Side-chain choices in a minibinder against a rubrerythrin-domain protein

A helical surface that mixes nonpolar and charged side chains poses a problem for any binder: covering it displaces water, which is favorable for hydrocarbon but costly for a charge left without a partner. The site studied here was such a surface, on a rubrerythrin diiron-binding domain-containing protein from Alkalibaculum sporogenes. All structures and binding outcomes below were predicted by computation, not measured.

Target sequence, possibly a single domain: MNGGIFLNFNESTTCNNNYLPKLILDLEEYIQSELQDSAFYEELSAIAPTGISSELLLEFSDDEKIHAESLQTIYSKLKGRSYTPKPLLPVQINDFTQALIQRIEVETRDYKKYGKHYLDAPTNDLQDLFFSIRDIEAQHAMRIPILLEDLRDRVK

Starting binder, 70 residues with three helices: RRKRLTREEIIRRAARIAARIDPENGDEFAKAIRLVFTGDYRSLSASEKKQVRENADKLFDAMEDYYIKR

Structure prediction before any mutation:
């Protein structure tokens, strides 16, 4: 009865064997979140104060839809069927500038989340996917301050 | 084309804003921004990737503090 063998065997296999099963569960959440983010940016674009800001925010909305599609492709390969999204929560925005600022936190959180998947992914295809999504989320986070600066300058 | 920023213009403007937010760390934030946008980050060692990620995390935390908590 070599308890070390059984316990060590389980521990020695956790770093590689745990990623894909956990990823399947995470992908359901991520697909749902990307679709919700897309809906949020679409609503934000509809109330944007300038045509340029509206076009940028529609670009962000489209980026989130592309992310959802890419994540669905992986989910379908791993699960054997597509994830069926839940109905999206209604988007209500009381203040454009405050809602835009809040997106900095969301994009930063997503950057860190997908960055961890990039580092942990066992295959080049998954690494490339998560790097690409992480890169776009970082770009969104950095472009919001640029947009806020441009909108402030137009008032003056 | 003056309506859309090029990648290089985005990097430059983001770096200027980062330096305004936190002047003491501005140069390190500018390096992190460029590495993230250009993908040069991929060729770095594991230790260097960790450092770039930590600097980027610090930048985004500083942005959060500047825009959300203020």
């Amino acid at each position: 009865m070599n308890g070390g063998i059984f316990l060590n065997f389980n521990e020695s296999t956790t770093c590689n064997n745990n990623y894909l099963p956990k990823l399947i569960l995470d992908l359901e959440e991520y697909i749902q979140s990307e679709l919700q983010d897309s809906a949020f940016y679409e609503e934000l674009s509809a109330i944007a104060p300038t045509g340029i800001s509206s076009e940028l925010l529609l670009e962000f909305s489209d980026d989130e839809k592309i992310h959802a599609e890419s994540l669905q492709t992986i989910y379908s390969k791993l699960k054997g069927r597509s994830y069926t999204p839940k109905p999206l929560l209604p988007v209500q925005i009381n203040d454009f500038t405050q809602a835009l600022i809040q997106r900095i936190e969301v994009e930063t959180r997503d950057y860190k989340k997908y960055g961890k998947h990039y580092l942990d992914a066992p295959t080049n295809d998954l690494q490339d996917l998560f790097f690409s999504i992480r890169d776009i989320e970082a770009q969104h986070a950095m472009r919001i301050p640029i947009l806020l600066e441009d909108l402030r300058d137009r008032v003056k | 084309r003056r309506k859309r920023l090029t990648r290089e213009e985005i990097i430059r403007r983001a770096a200027r804003i980062a330096a305004r937010i936190d002047p003491e760390n501005g140069d390190e934030f500018a390096k992190a921004i460029r590495l993230v946008f250009t993908g040069d980050y991929r060729s770095l060692s594991a230790s260097e990737k960790k450092q770039v990620r930590e600097n980027a995390d610090k930048l985004f935390d500083a942005m959060e503090d500047y825009y959300i908590k203020r």

Each trial applied mutations to the baseline, the best design up to that point. Mutations were carried forward only when the variant became the new baseline.

1. Y67K replaced a tyrosine in binder helix 3 that lay against target I104, P145 and L148. Compared with the baseline, the variant's predicted binding was far worse. It could not be placed reliably on the target, so no new contacts could be read. A flexible, charged lysine was probably a poor substitute for a ring on this nonpolar patch.

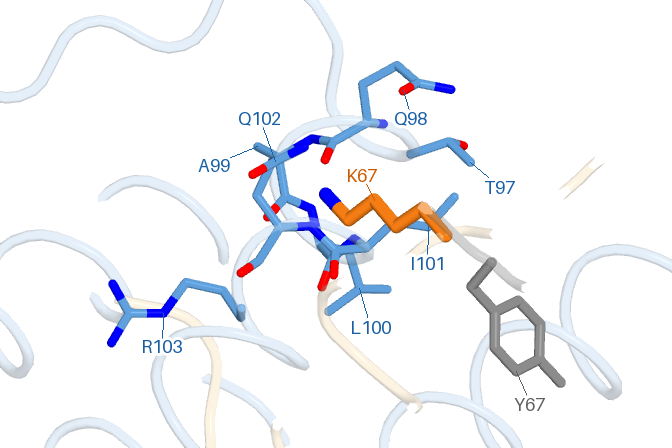
Y67K, with the variant laid onto the earlier pose near target L100, I101 and Q102, showing the old side chain in gray, the new in orange and target residues in blue. These views use one predicted model apiece and draw its polar contacts as dashes; the text counts only contacts that most of the models share.

2. A14E and R20Y altered helix 1, where A14 grazed target M142 and I146, and R20 formed a salt bridge with target E149 near the like-charged R152. With both applied, binding was expected to weaken greatly. No dependable bound arrangement emerged. Placing a carboxylate beside nonpolar residues, removing the salt bridge, or both could have been responsible.

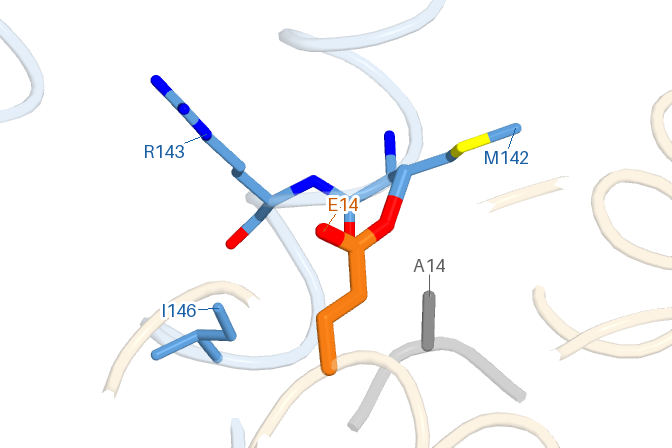
A14E beside target M142, R143 and I146.

3. Y67F and I68V changed neighbors in helix 3: Y67 covered target I104, P145 and L148, while I68 touched target E105. The predicted change in binding was negligible, and the baseline stood. F67 kept target I104 and P145, V68 met target I101, and binder E64 gained a hydrogen bond to target T108. The tyrosine hydroxyl seemed dispensable when the ring remained.

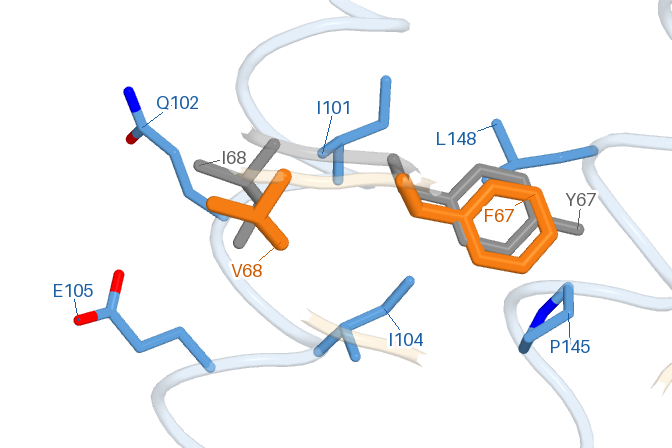
Y67F and I68V with target I101, I104, E105, P145 and L148.

4. D57W and F60Q also fell in helix 3. D57 brushed target Y111 and K112, whereas F60 sat among target T108, Y111, A138, A141 and M142. The pair was predicted to weaken binding severely, and the variant found no convincing position on the target. A polar amide probably suited the largely nonpolar surroundings of binder position 60 poorly, although the bulky tryptophan may have contributed.

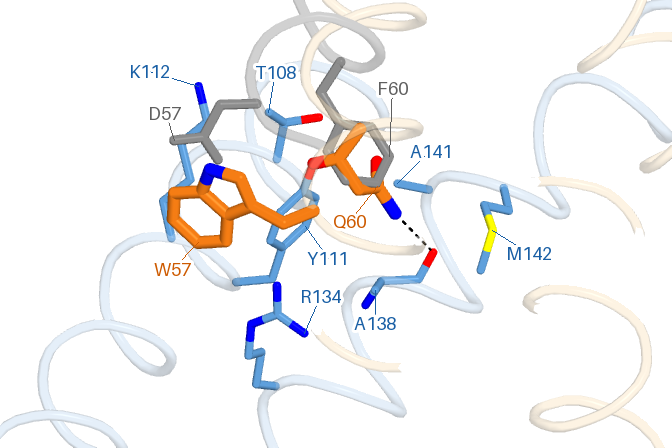
F60Q and D57W among target T108, Y111, K112, A138, A141 and M142.

5. I10R replaced a helix 1 residue resting on target R143 and I146, and G39H replaced a loop glycine with no lasting target contact. The computed outcome was strongly negative for binding, with the binder's placement left uncertain. Repulsion between the new arginine and target R143 was a plausible cause, but losing glycine's flexibility could also have strained the loop.

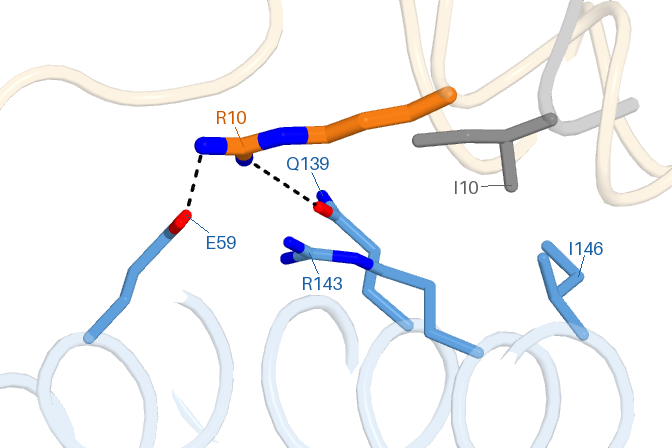
I10R near target E59, Q139, R143 and I146.

6. E64V replaced a helix 3 glutamate that only skimmed target E105. For this binder, the mutation was predicted to help binding, and the variant became the baseline. V64 nestled against target I104 and E105. The likely benefit was twofold: an acid was removed from beside another acid, and a compact nonpolar group covered the neighboring isoleucine.

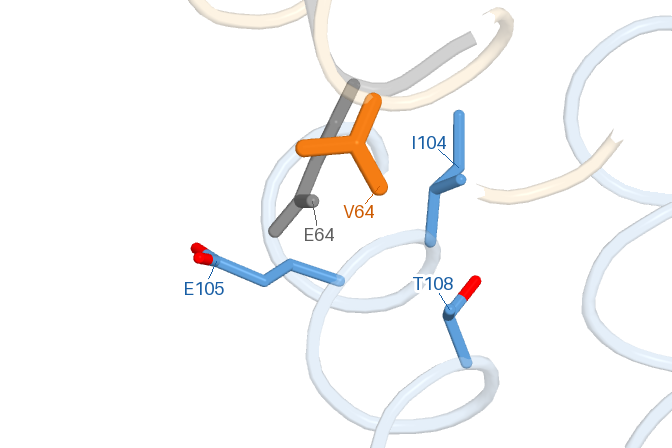
E64V with target I104, E105 and T108.

7. L59F and D61P altered helix 3, where L59 lightly touched target M142 and D61 formed a salt bridge with target K112. Modelled binding was judged worse than the baseline's. F59 made fuller contact with target M142, but P61 had no steady partner. Proline removed the charge pair and, lacking a backbone NH, may also have disturbed the helix. The effect of L59F could not be separated.

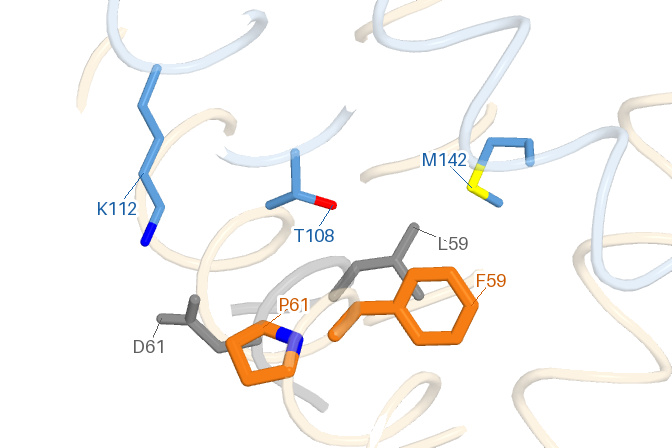
D61P and L59F with target T108, K112 and M142.

8. G39S changed the loop glycine, now marginally touching target F131 and D135, while Y67H changed the ring lying on target I104, P145 and L148. With these applied, binding was expected to weaken. S39 held no stable contact. H67 touched target I101 and L148 and hydrogen-bonded to R152, but left I104 and P145; binder D61 also lost its salt bridge. The smaller, more polar ring perhaps covered the patch less well, though serine could have shared the blame.

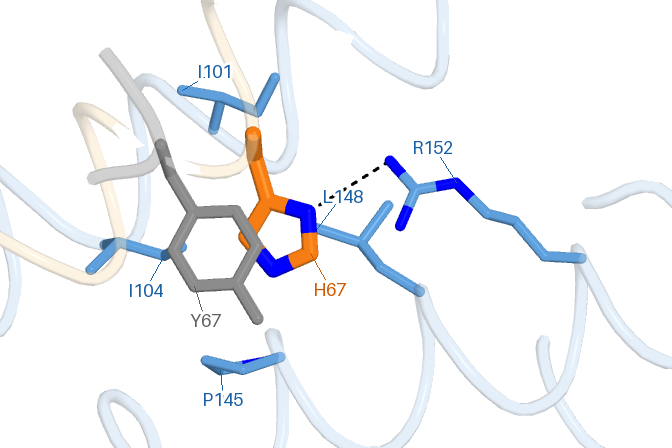
Y67H among target I101, I104, P145, L148 and R152.

9. I10F and A14M enlarged two helix 1 residues, which in this baseline contacted target R143 and M142, respectively. The predicted change in binding was a decrease. Both new side chains reached target M142 and I146, and F10 retained R143, while binder M63 moved from target P145 to A141. The added contacts did not explain the loss, although the extra bulk may have shifted the fit elsewhere.

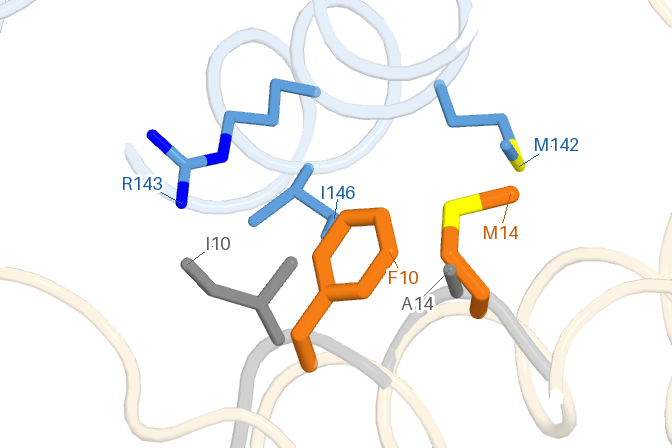
I10F and A14M against target M142, R143 and I146.

10. R16N replaced a helix 1 arginine that by now had no regular partner, and Y67L replaced the tyrosine over target I104, P145 and L148. The calculation predicted much weaker binding. N16 likewise had no partner, and L67 kept target P145 and L148 but exchanged I104 for I101. Position 67 was the likelier cause, suggesting that nonpolar character alone could not replace a broad, flat ring.

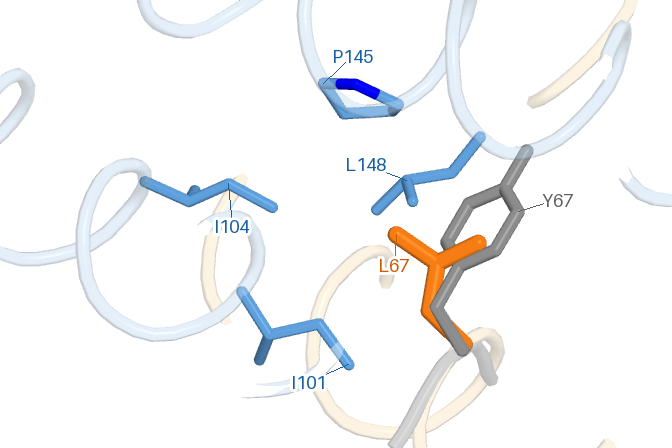
Y67L, with the old binder laid onto the new pose, beside target I101, I104, P145 and L148.

11. R13Y was combined with D57W. In helix 1, R13 lay along target I146 and formed salt bridges with target E149 and D150; in helix 3, D57 touched target K112. Against the baseline, the computed effect on binding was strongly negative. Y13 kept only target I146, while W57 spread over target Y111, K112 and K116. The lost salt bridges offered a likely explanation, but the tryptophan could have done harm too.

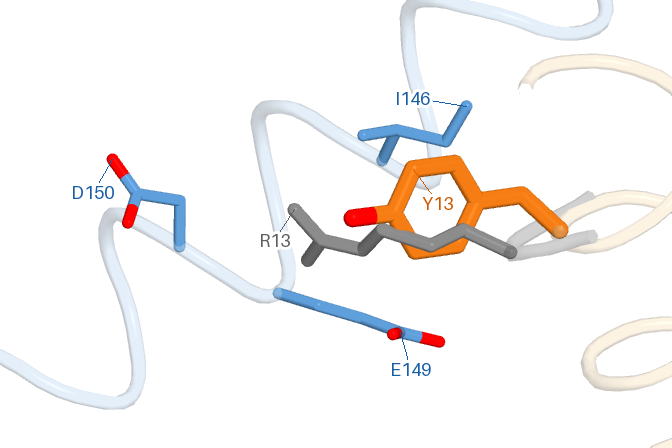
R13Y with target I146, E149 and D150.

12. D61W replaced the helix 3 aspartate paired with target K112. In the model, this mutation hindered binding. W61 leaned on target E105 instead, and binder Y67 lost contact with target I104. As with proline at this position, the salt bridge disappeared, and the large ring apparently did not compensate.

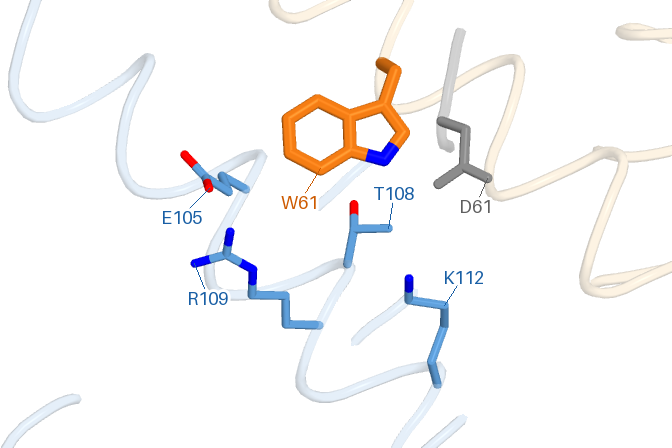
D61W near target E105, T108, R109 and K112.

13. F37Y added a hydroxyl to a helix 2 ring resting on target Q139 and M142, and L59M changed a helix 3 leucine at the fringe of target M142. Predicted binding was judged about equivalent, so the baseline was retained. Y37 kept the same partners, and M59 made no consistent contact. Both conservative mutations seemed to be tolerated without adding anything useful.

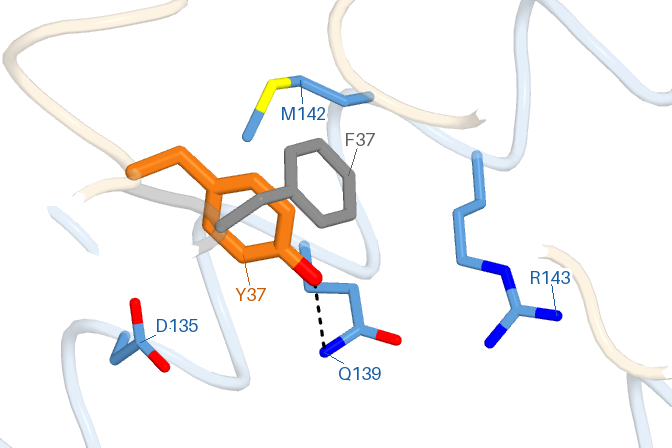
F37Y with target D135, Q139, M142 and R143.

14. M63F and I68V altered helix 3, where M63 contacted target I104 and P145, and I68 contacted target E105. With both applied, binding was expected to strengthen, and they joined E64V in the baseline. F63 lay on target P145, V68 met target I101, and binder Y67 gained a hydrogen bond to target E149. Aromatic rings often stack well on proline, which may have helped, but neither mutation was tested alone.

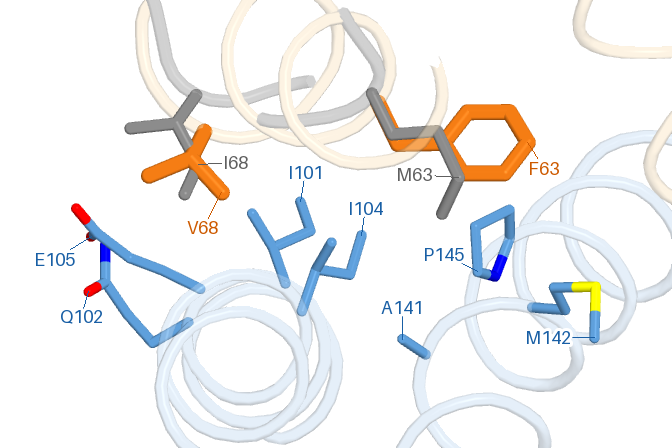
M63F and I68V with target I101, I104, E105, M142 and P145.

15. K3T changed a loop lysine with no persistent target contact, and F60L changed the helix 3 ring surrounded by target T108, Y111, A138, A141 and M142. The predicted change in binding was a large increase, and both entered the baseline. T3 just reached target I52, while L60 kept all the ring's partners. Binder V36 gained contact with target M142 and a backbone hydrogen bond to target Q139. The smaller, still nonpolar leucine may have let helix 2 settle more snugly, though a contribution from K3T could not be excluded.

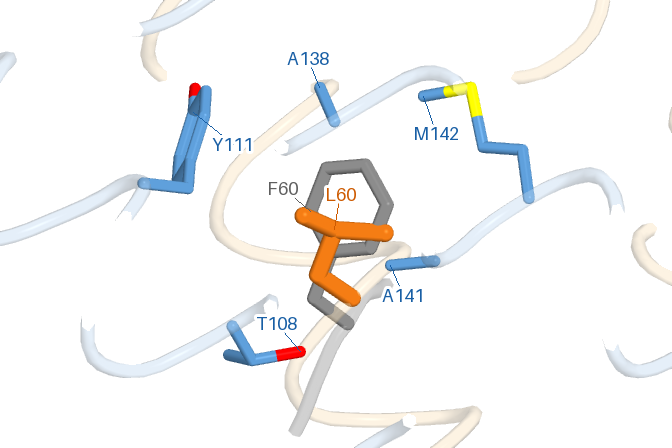
F60L among target T108, Y111, A138, A141 and M142.

16. R16A shortened a helix 1 arginine that had no steady hold on the target. It was predicted to leave binding essentially unchanged and was not kept. A16 did not engage the target either. Although binder R16 had paired with target E149 in the starting design, its charge appeared unnecessary in this baseline.

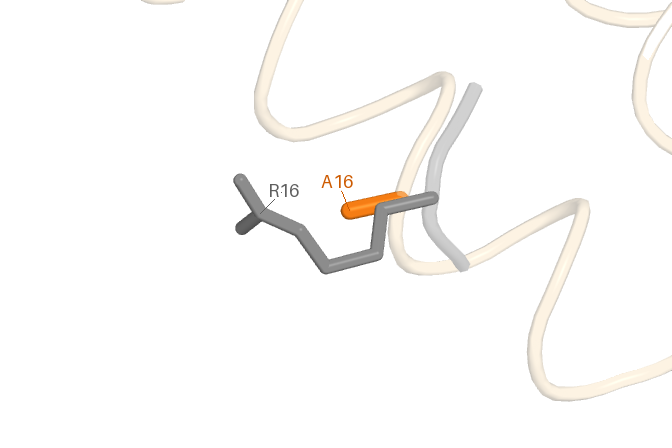
R16A, with no target residue close enough to be drawn.

17. R13A shortened the helix 1 arginine that lay on target I146 and, in this baseline, formed a salt bridge with target D150. The computed outcome was sharply negative for binding. A13 still touched target I146, but the salt bridge vanished, as did hydrogen bonds from binder Y41 and R53 to target D135 and Y111, respectively. This single mutation isolated the arginine's importance, which probably lay in its charge and reach.

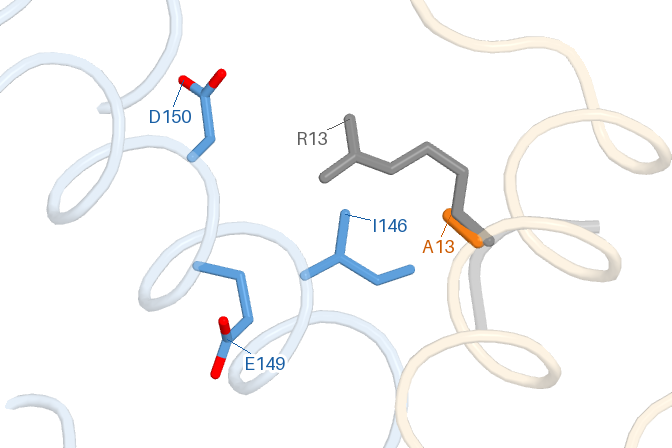
R13A beside target I146, E149 and D150.

18. R13W and R20N replaced two helix 1 arginines: R13 touched target I146 and paired with D150, while R20 paired with target E149. For this binder, the combination was predicted to hinder binding greatly. W13 preserved the contact with target I146, but N20 had no steady partner, and both salt bridges were gone. Aromatic bulk again seemed no substitute for positive charge beside these acids.

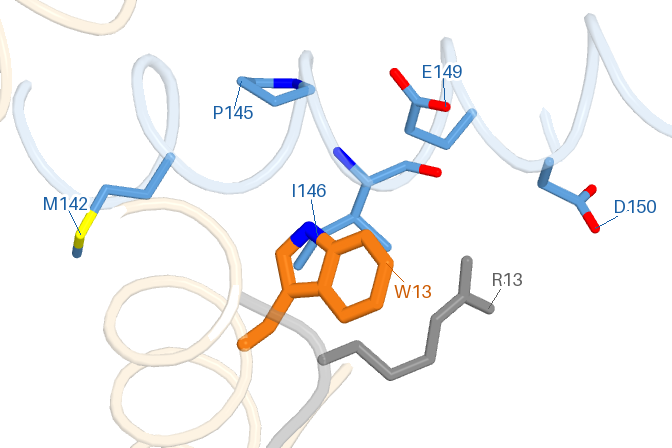
R13W with target M142, P145, I146, E149 and D150.

The best design was the variant from trial 15, which carried K3T, F60L, M63F, E64V and I68V. It was predicted to bind far better than the starting design, and its interface was modelled with confidence.

Final binder sequence: RRTRLTREEIIRRAARIAARIDPENGDEFAKAIRLVFTGDYRSLSASEKKQVRENADKLLDAFVDYYVKR

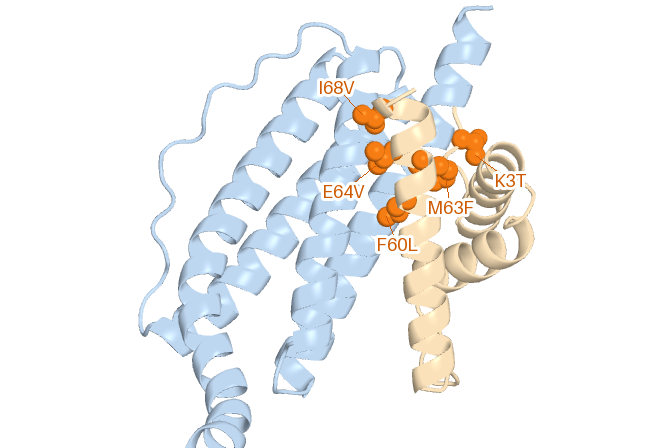
The final complex, with the target in pale blue, the binder in pale orange and the side chains that differ from the start as orange spheres.

For this target, the predictions favored a nonpolar face on binder helix 3. Position 60 called for a hydrophobic side chain among target Y111, A138, A141 and M142, with leucine in the best design. Phenylalanine at 63 covered target M142 and P145, and valines at 64 and 68 covered target I104 and I101, respectively; of these gains, only E64V was isolated. Position 67 was best served by tyrosine or phenylalanine over target I104 and P145. Binder I10, I17, I33, V36 and F37 extended the nonpolar contact along the target helix bearing M142 and I146.

Around that face, the predictions favored complementary charges: most clearly binder R13 opposite target D150, then binder D61 opposite target K112, and probably binder R20 opposite target E149. They disfavored trading these charges for bulk. Lysine at binder position 67 was also disfavored, as were, on the weaker evidence of paired mutations, histidine or leucine at 67, glutamine at 60, proline within helix 3, and charged or larger side chains at 10 and 14.